Mutating a nanobody against a Tannerella ATP synthase delta/epsilon domain

The surface this nanobody covers is a stretch of beta strands and an adjoining loop, where hydrophobic side chains lie among charged ones. It belongs to the ATP synthase F1 complex delta/epsilon subunit N-terminal domain-containing protein from Tannerella, and the sequence may be just one domain of that protein.

Target: MLKIRMISPSGIVYQGECSRIVFPGEVGRFEVLPKHAPIISSLVEGEIECYVASGGEARRIAIRSGFVEVKADRITACVEI

Starting nanobody: QVQLVESGGGSVQPGGSLRLSCVVSGYYFSIPLVGWFRQVPGKGLEWVSGIFRETGNTYYADSVKGRFTISQDNAKNTVYLQMNSLKPEDTAMYYCAALAPDDETGDDELYWGKGTQVTVSS

In silico complex, binder last:
Amino acid sequence: MLKIRMISPSGIVYQGECSRIVFPGEVGRFEVLPKHAPIISSLVEGEIECYVASGGEARRIAIRSGFVEVKADRITACVEI
Amino acid sequence: QVQLVESGGGSVQPGGSLRLSCVVSGYYFSIPLVGWFRQVPGKGLEWVSGIFRETGNTYYADSVKGRFTISQDNAKNTVYLQMNSLKPEDTAMYYCAALAPDDETGDDELYWGKGTQVTVSS
Repeated sequence: MLKIRMISPSGIVYQGECSRIVFPGEVGRFEVLPKHAPIISSLVEGEIECYVASGGEARRIAIRSGFVEVKADRITACVEI
Repeated sequence: QVQLVESGGGSVQPGGSLRLSCVVSGYYFSIPLVGWFRQVPGKGLEWVSGIFRETGNTYYADSVKGRFTISQDNAKNTVYLQMNSLKPEDTAMYYCAALAPDDETGDDELYWGKGTQVTVSS
């Protein structure tokens, strides 16, 4: 499971675990699964899709911009909504 | 609980420089993210810059890239924001914030300092 914390200037947007998560990166949307290599990316306007359970509905968070760091299945995303 | 104290604000002319400091205390474990926010009167808060303390990775808002530099001194538990080539539009209250676990729940929370005023005017 990935551990995610998603932060905005107004507070914590989401904190929890997910099985996969999709980000709107500068060069296109990209997916993060467990054991993903370390990555740092800027985020553009779009939706972050967080899947808690395999095959379940995504939690979608609309953002205007942001930044994400992925390391050792921990994800910290700083977003503007 | 986590406490943050900002300093280094003041008044400067356009093109000037200031260095803000944020001393982080009141914790026993590493703080994964420390950042700077600013509030222009009548507008909302915006991200200015952040540093992922375990990796040293940094983030900057487009409006400050190339002019501001965030850094840290772990021996002093201090995060700095070097602000160069300041413009009148940089005038704001600057807040330091840290992501840290809440003492009661263990969930991460954002903790804020009191802010330090930066004024850029001729």

All structures and binding outcomes here are computed, and none has been measured. Numbering runs sequentially along each chain and follows no antibody scheme. Every mutation is in the nanobody, and each trial is built on and compared with the running best, initially the starting design.

1. Asp108 to His, in CDR3, is predicted to diminish binding. Asp108 forms a salt bridge with target Arg5, which a mostly neutral histidine cannot reproduce. That is a plausible cause, although the variant's pose is too uncertain to inspect. Asp108 stays.

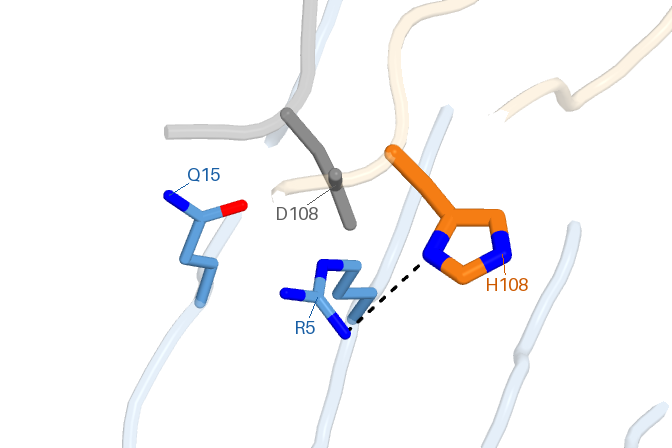
Asp108 to His near target Arg5 and Gln15, with the old side chain gray, the new one orange and target residues blue. The close-ups each come from a single predicted structure, whose polar contacts are dashed; the discussion ignores those that don't recur across predictions.

2. Leu33 to Phe, in CDR1, is predicted to boost binding. Leucine only grazes target Ile7, Thr76 and Cys78, whereas phenylalanine rests against Ile7 and Cys78. The larger ring probably fills hydrophobic space that leucine leaves open. Nearby, framework Trp47 gains contact with target Ser8 and loses a backbone hydrogen bond to Glu80. Phe33 joins the running best.

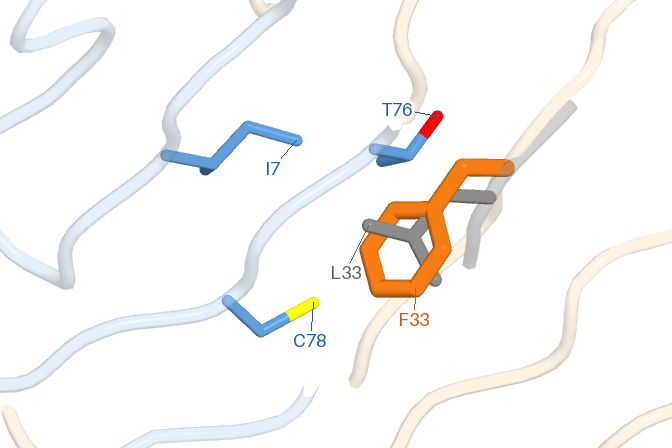
Leu33 to Phe with target Ile7, Thr76 and Cys78.

3. With Leu110 to Val, in CDR3, predicted binding is reduced. Leucine lies against target Ile7, Gly11 and Ile12. Valine is also hydrophobic but may be too short to cover this patch, though no reliable pose is available to check. Leu110 is retained.

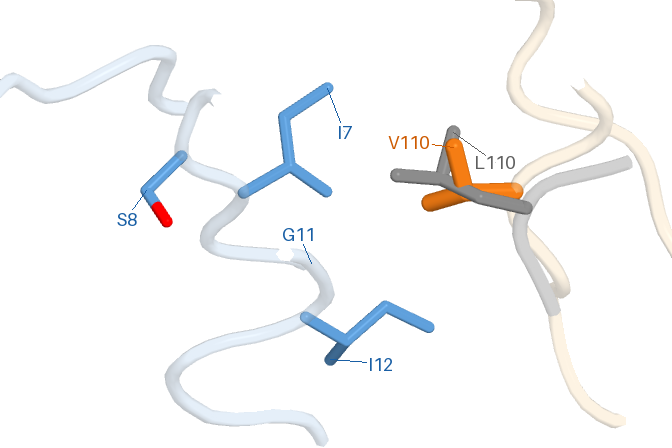
Leu110 to Val with target Ile7, Ser8, Gly11 and Ile12.

4. Pro32 to Tyr, in CDR1, is predicted to be tolerated, with no clear gain. Proline leans on target Arg5, while tyrosine instead touches Thr76 and hydrogen-bonds to Glu69. The new contacts may simply offset the old one, and the running best keeps proline.

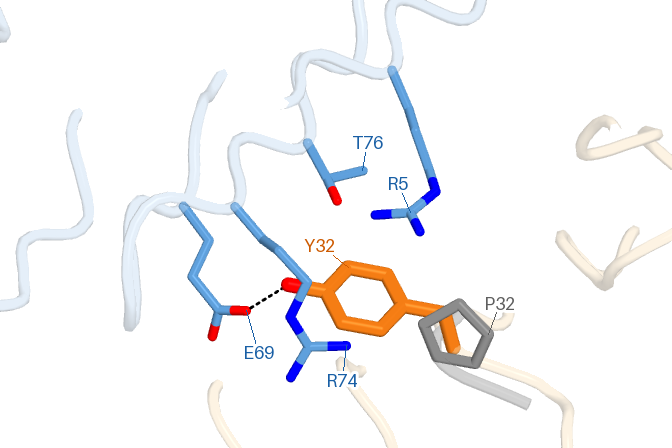
Pro32 to Tyr with target Arg5, Glu69, Arg74 and Thr76.

5. Thr58 to Val in CDR2, together with Asp108 to Ala, is predicted to be severely damaging. Thr58 only brushes target Phe67, while Asp108 pairs with Arg5 and hydrogen-bonds through its backbone to Gln15. Losing the charge is the natural suspect, but the mutations come together and the variant cannot be placed reliably. Neither is kept.

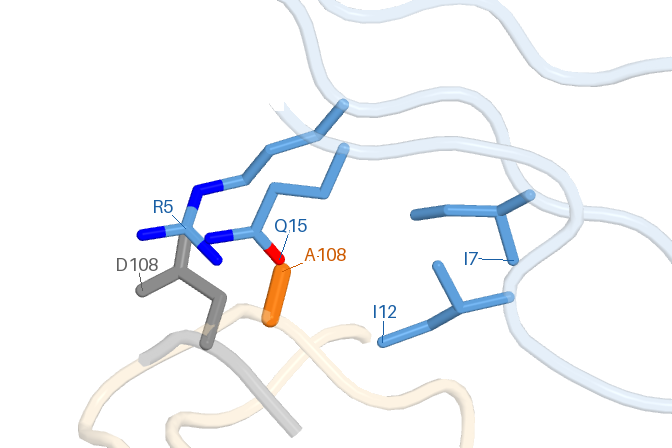
Asp108 to Ala with target Arg5, Ile7, Ile12 and Gln15.

6. Predicted binding is improved by Pro32 to His. Both residues sit against target Arg5, so the contacts do not explain the gain. A flat, mostly uncharged ring may suit arginine, or the loop may settle differently without proline. The running best now carries His32 and Phe33.

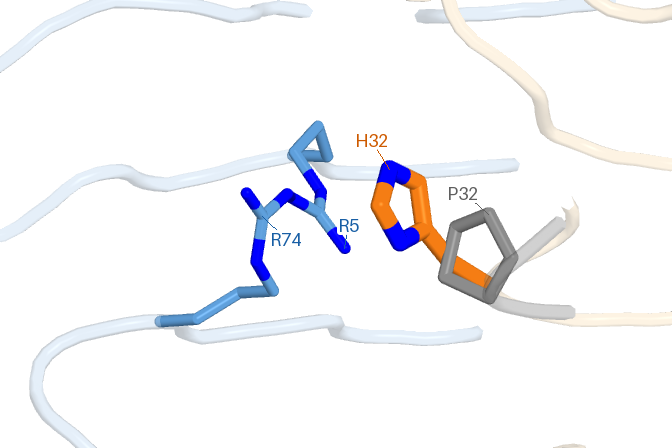
Pro32 to His with target Arg5 and Arg74.

7. Arg53 to Leu, in CDR2, leaves predicted binding essentially unchanged. Neither side chain makes lasting contact with the target, which probably explains why so different a residue matters so little. Framework Leu45 picks up contact with target Pro9 without evident benefit, and Arg53 stays.

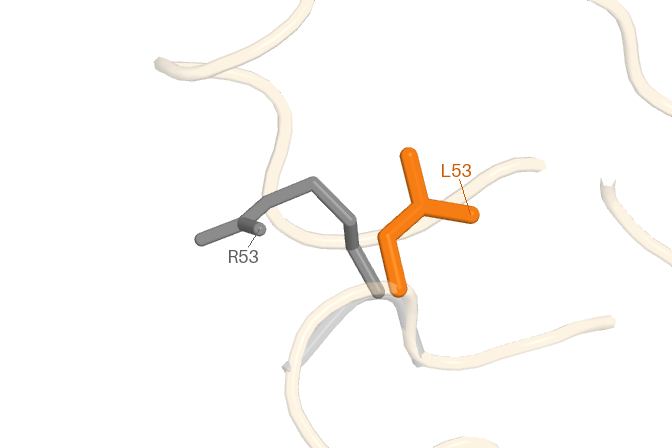
Arg53 to Leu, with no target residue close enough to draw.

8. Pro101 to Arg, in CDR3, is predicted to be damaging. Proline has no persistent target contact, but arginine brings a positive charge close to target Arg5 and Arg74. Repulsion is a likely cause, and the loop may also shift, since Leu110 loses contact with target Ile7. Pro101 remains.

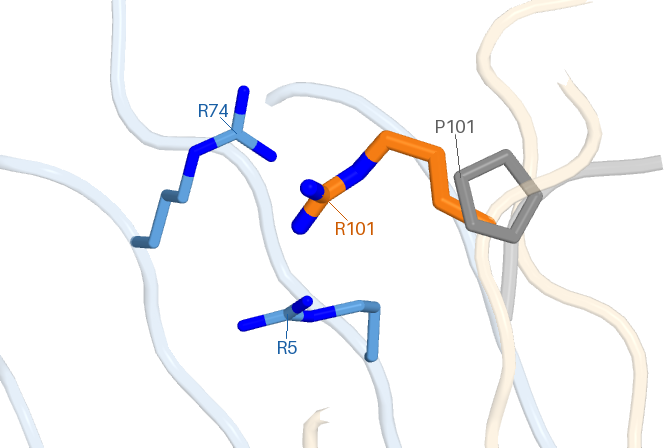
Pro101 to Arg with target Arg5 and Arg74.

9. His32 to Arg is predicted to diminish binding. Histidine touches target Arg5; arginine lies against both Arg5 and Arg74 and adds a hydrogen bond to Thr76. Those additions apparently cannot pay for crowding positive charges together. Nanobody Tyr59 also loses contact with target Cys78. His32 is retained.

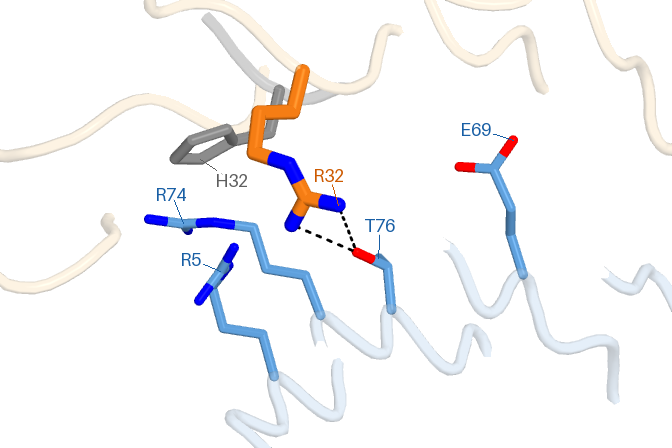
His32 to Arg with target Arg5, Glu69, Arg74 and Thr76.

10. With Asp107 to Ser and Asp108 to Tyr, predicted binding is greatly reduced. Asp107 rests on target Gln15, and Asp108 supplies the salt bridge to Arg5. The pair strips two negative charges from CDR3 and adds a bulky ring, but no dependable pose emerges and the blame cannot be divided. Both are discarded.

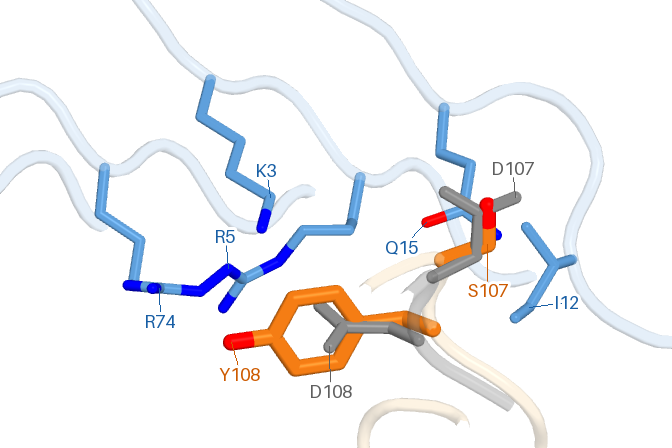
Asp107 to Ser and Asp108 to Tyr, laid onto the earlier design's pose, with target Lys3, Arg5, Ile12, Gln15 and Arg74.

11. His32 to Ser combined with Phe33 to Leu is predicted to diminish binding sharply. Serine hydrogen-bonds to target Arg5 in place of histidine's packing, and leucine again only skims Ile7, Thr76 and Cys78. Leu110 also slips off target Ile7 and Gly11. Losing Phe33 probably contributes, given trial 2, but serine's share is unknown. The running best keeps both rings.

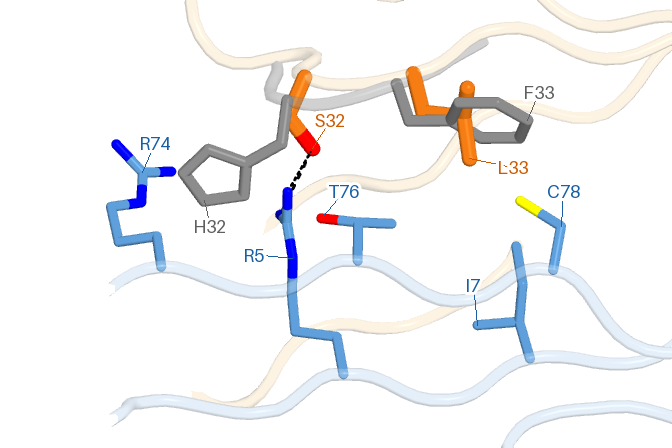
His32 to Ser and Phe33 to Leu with target Arg5, Ile7, Arg74, Thr76 and Cys78.

12. Asp108 to Ser is predicted to be severely damaging. Serine preserves both the packing against target Arg5 and the backbone hydrogen bond to Gln15, but it cannot form the salt bridge. Although Tyr59 also loses contact with target Cys78, the missing negative charge is the simplest explanation, and it fits the His, Ala and Tyr variants too. Asp108 stays.

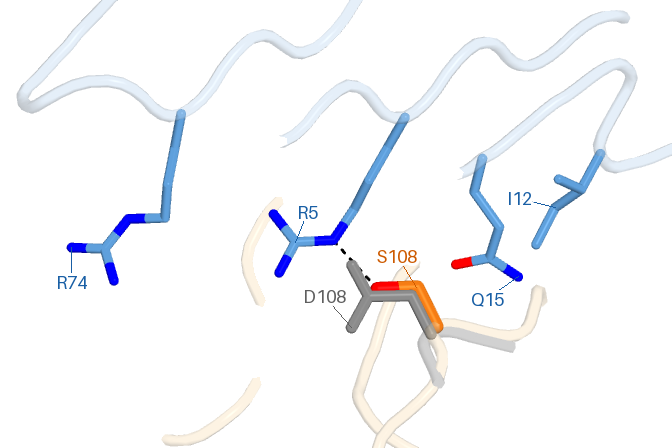
Asp108 to Ser with target Arg5, Ile12, Gln15 and Arg74.

13. For Asn57 to Arg, in CDR2, predicted binding is reduced. Asparagine touches target Ile40 and hydrogen-bonds to Glu69. Arginine keeps only the Ile40 contact and forms no salt bridge with Glu69, despite the opposite charges. It may be too long for a site that suits a compact amide, and it is not carried forward.

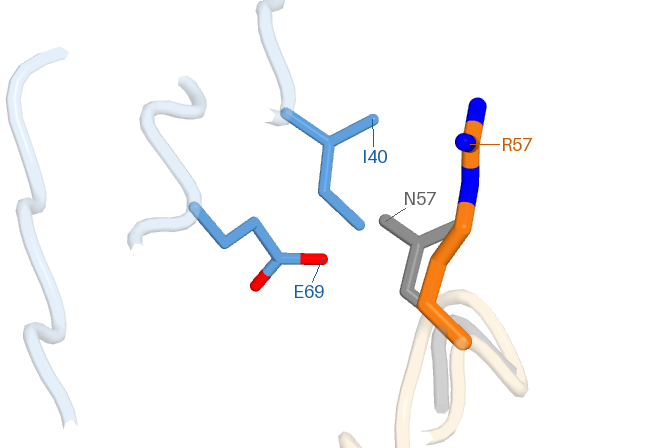
Asn57 to Arg with target Ile40 and Glu69.

14. Ala100 to Val plus Asp107 to Asn, both in CDR3, is predicted to be advantageous. Position 100 makes no stable target contact before or after, Asn107 rests on target Gln15 as aspartate does, and Leu110 loses contact with target Ile7. None of this accounts for the gain, and neither mutation can be credited alone. Both enter the running best.

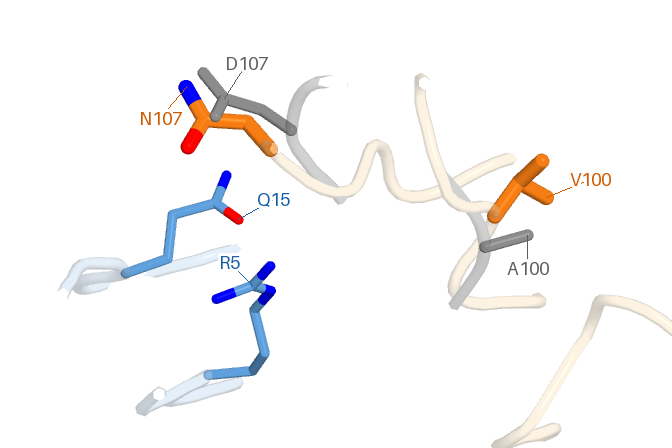
Ala100 to Val and Asp107 to Asn with target Arg5 and Gln15.

15. Asn57 to Val is predicted to diminish binding. Valine touches target Ile40 and Phe67 but cannot hydrogen-bond to Glu69. Nanobody Thr55 also stops packing against Glu69, and Leu99 against Arg5. Extra hydrophobic contact seems a poor substitute for the fit of the amide, so Asn57 remains.

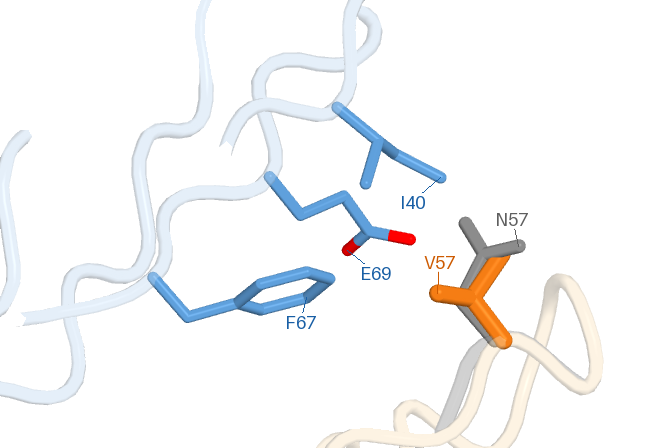
Asn57 to Val with target Ile40, Phe67 and Glu69.

16. Predicted binding is greatly reduced by Thr55 to Asn with Thr58 to Phe, both in CDR2. Asn55 keeps threonine's hydrogen bond to target Glu69 and adds one to Lys71, but no longer packs against Glu69. Position 58 trades a glancing contact with target Phe67 for one with Ile40. Nanobody Phe33 and Trp47 gain contact with Phe67, while Tyr59 leaves Cys78. These mixed shifts do not explain so large a loss or single out either mutation. Both threonines stay.

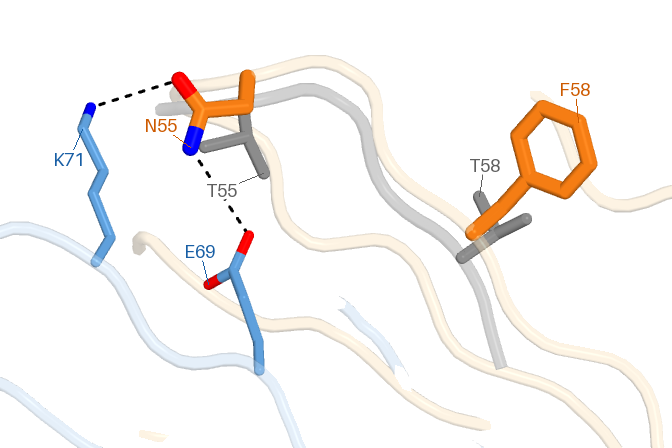
Thr55 to Asn and Thr58 to Phe with target Glu69 and Lys71.

17. His32 to Pro together with Asn107 to Leu is predicted to be damaging. Histidine, which now lies against target Arg74, gives way to a proline that only grazes Arg5. Leu107 keeps the contact with target Gln15. Trial 6 suggests that losing histidine contributes, but leucine's effect is not isolated. Neither is adopted.

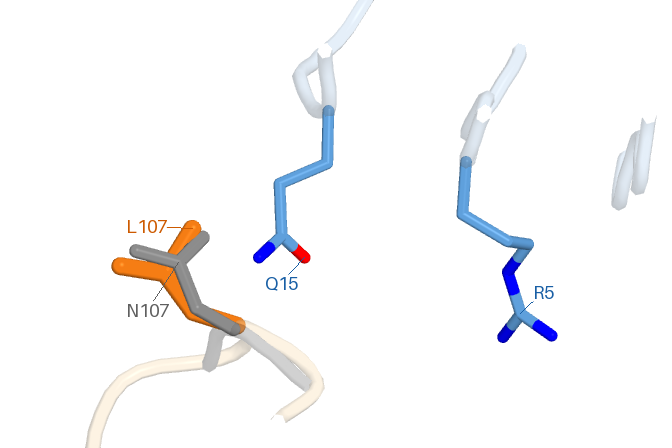
Asn107 to Leu with target Arg5 and Gln15.

18. With Asn57 to His, predicted binding is reduced. Histidine retains both the contact with target Ile40 and the hydrogen bond to Glu69, so the contacts offer no explanation. Taken with the Arg and Val variants, this suggests that asparagine's size and geometry matter beyond the hydrogen bond itself. Asn57 stays.

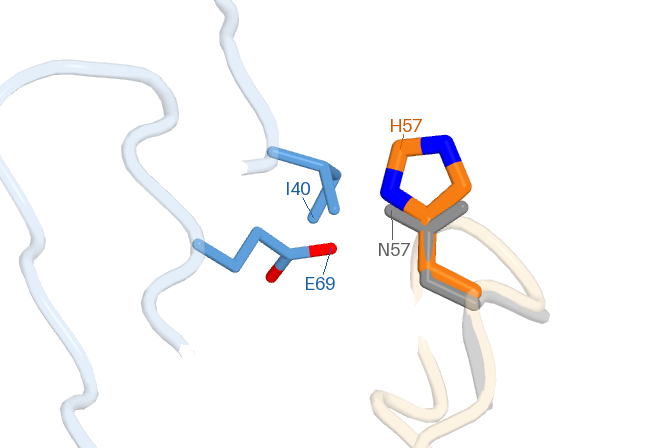
Asn57 to His with target Ile40 and Glu69.

The best design overall comes from trial 14 and carries Pro32 to His, Leu33 to Phe, Ala100 to Val and Asp107 to Asn. Its predicted binding is greatly improved over the start, although the modelled interface is only moderately certain.

Final nanobody: QVQLVESGGGSVQPGGSLRLSCVVSGYYFSIHFVGWFRQVPGKGLEWVSGIFRETGNTYYADSVKGRFTISQDNAKNTVYLQMNSLKPEDTAMYYCAALVPDDETGNDELYWGKGTQVTVSS

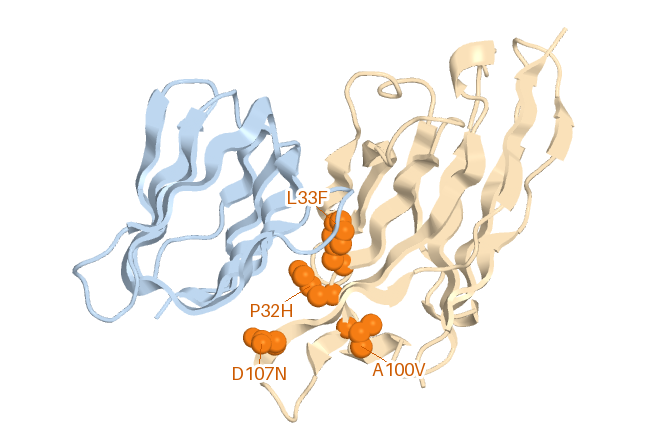
The final complex, with the target pale blue, the nanobody pale orange and side chains that differ from the start as orange spheres.

So what does this target want? The predictions favor substantial hydrophobic side chains over its nonpolar patch: Phe at nanobody position 33 against target Ile7 and Cys78, and Leu rather than Val at 110 against Gly11 and Ile12. Framework Phe37, Leu45 and Trp47 cover target Pro9, Phe52 and Tyr59 cover Phe67, and Leu99 lies on Ile7, though these are never mutated.

Around the target's Arg5 and Arg74, the predictions favor Asp at 108 for its salt bridge to Arg5 and a mostly neutral His at 32. Nanobody Glu54, also untested, pairs with target Lys71 and Arg74. Target Glu69 takes hydrogen bonds from the compact polar side chains of Thr55 and Asn57, with Asn preferred over every replacement tried at 57. Val100 and Asn107 are supported only as a pair.

The predictions argue against removing the charge at 108, shrinking the side chains at 33 or 110, and placing arginine at 32 or 101 beside the target's own arginines. They also caution against judging a mutation by added hydrogen bonds, since several variants gain one with no improvement in predicted binding.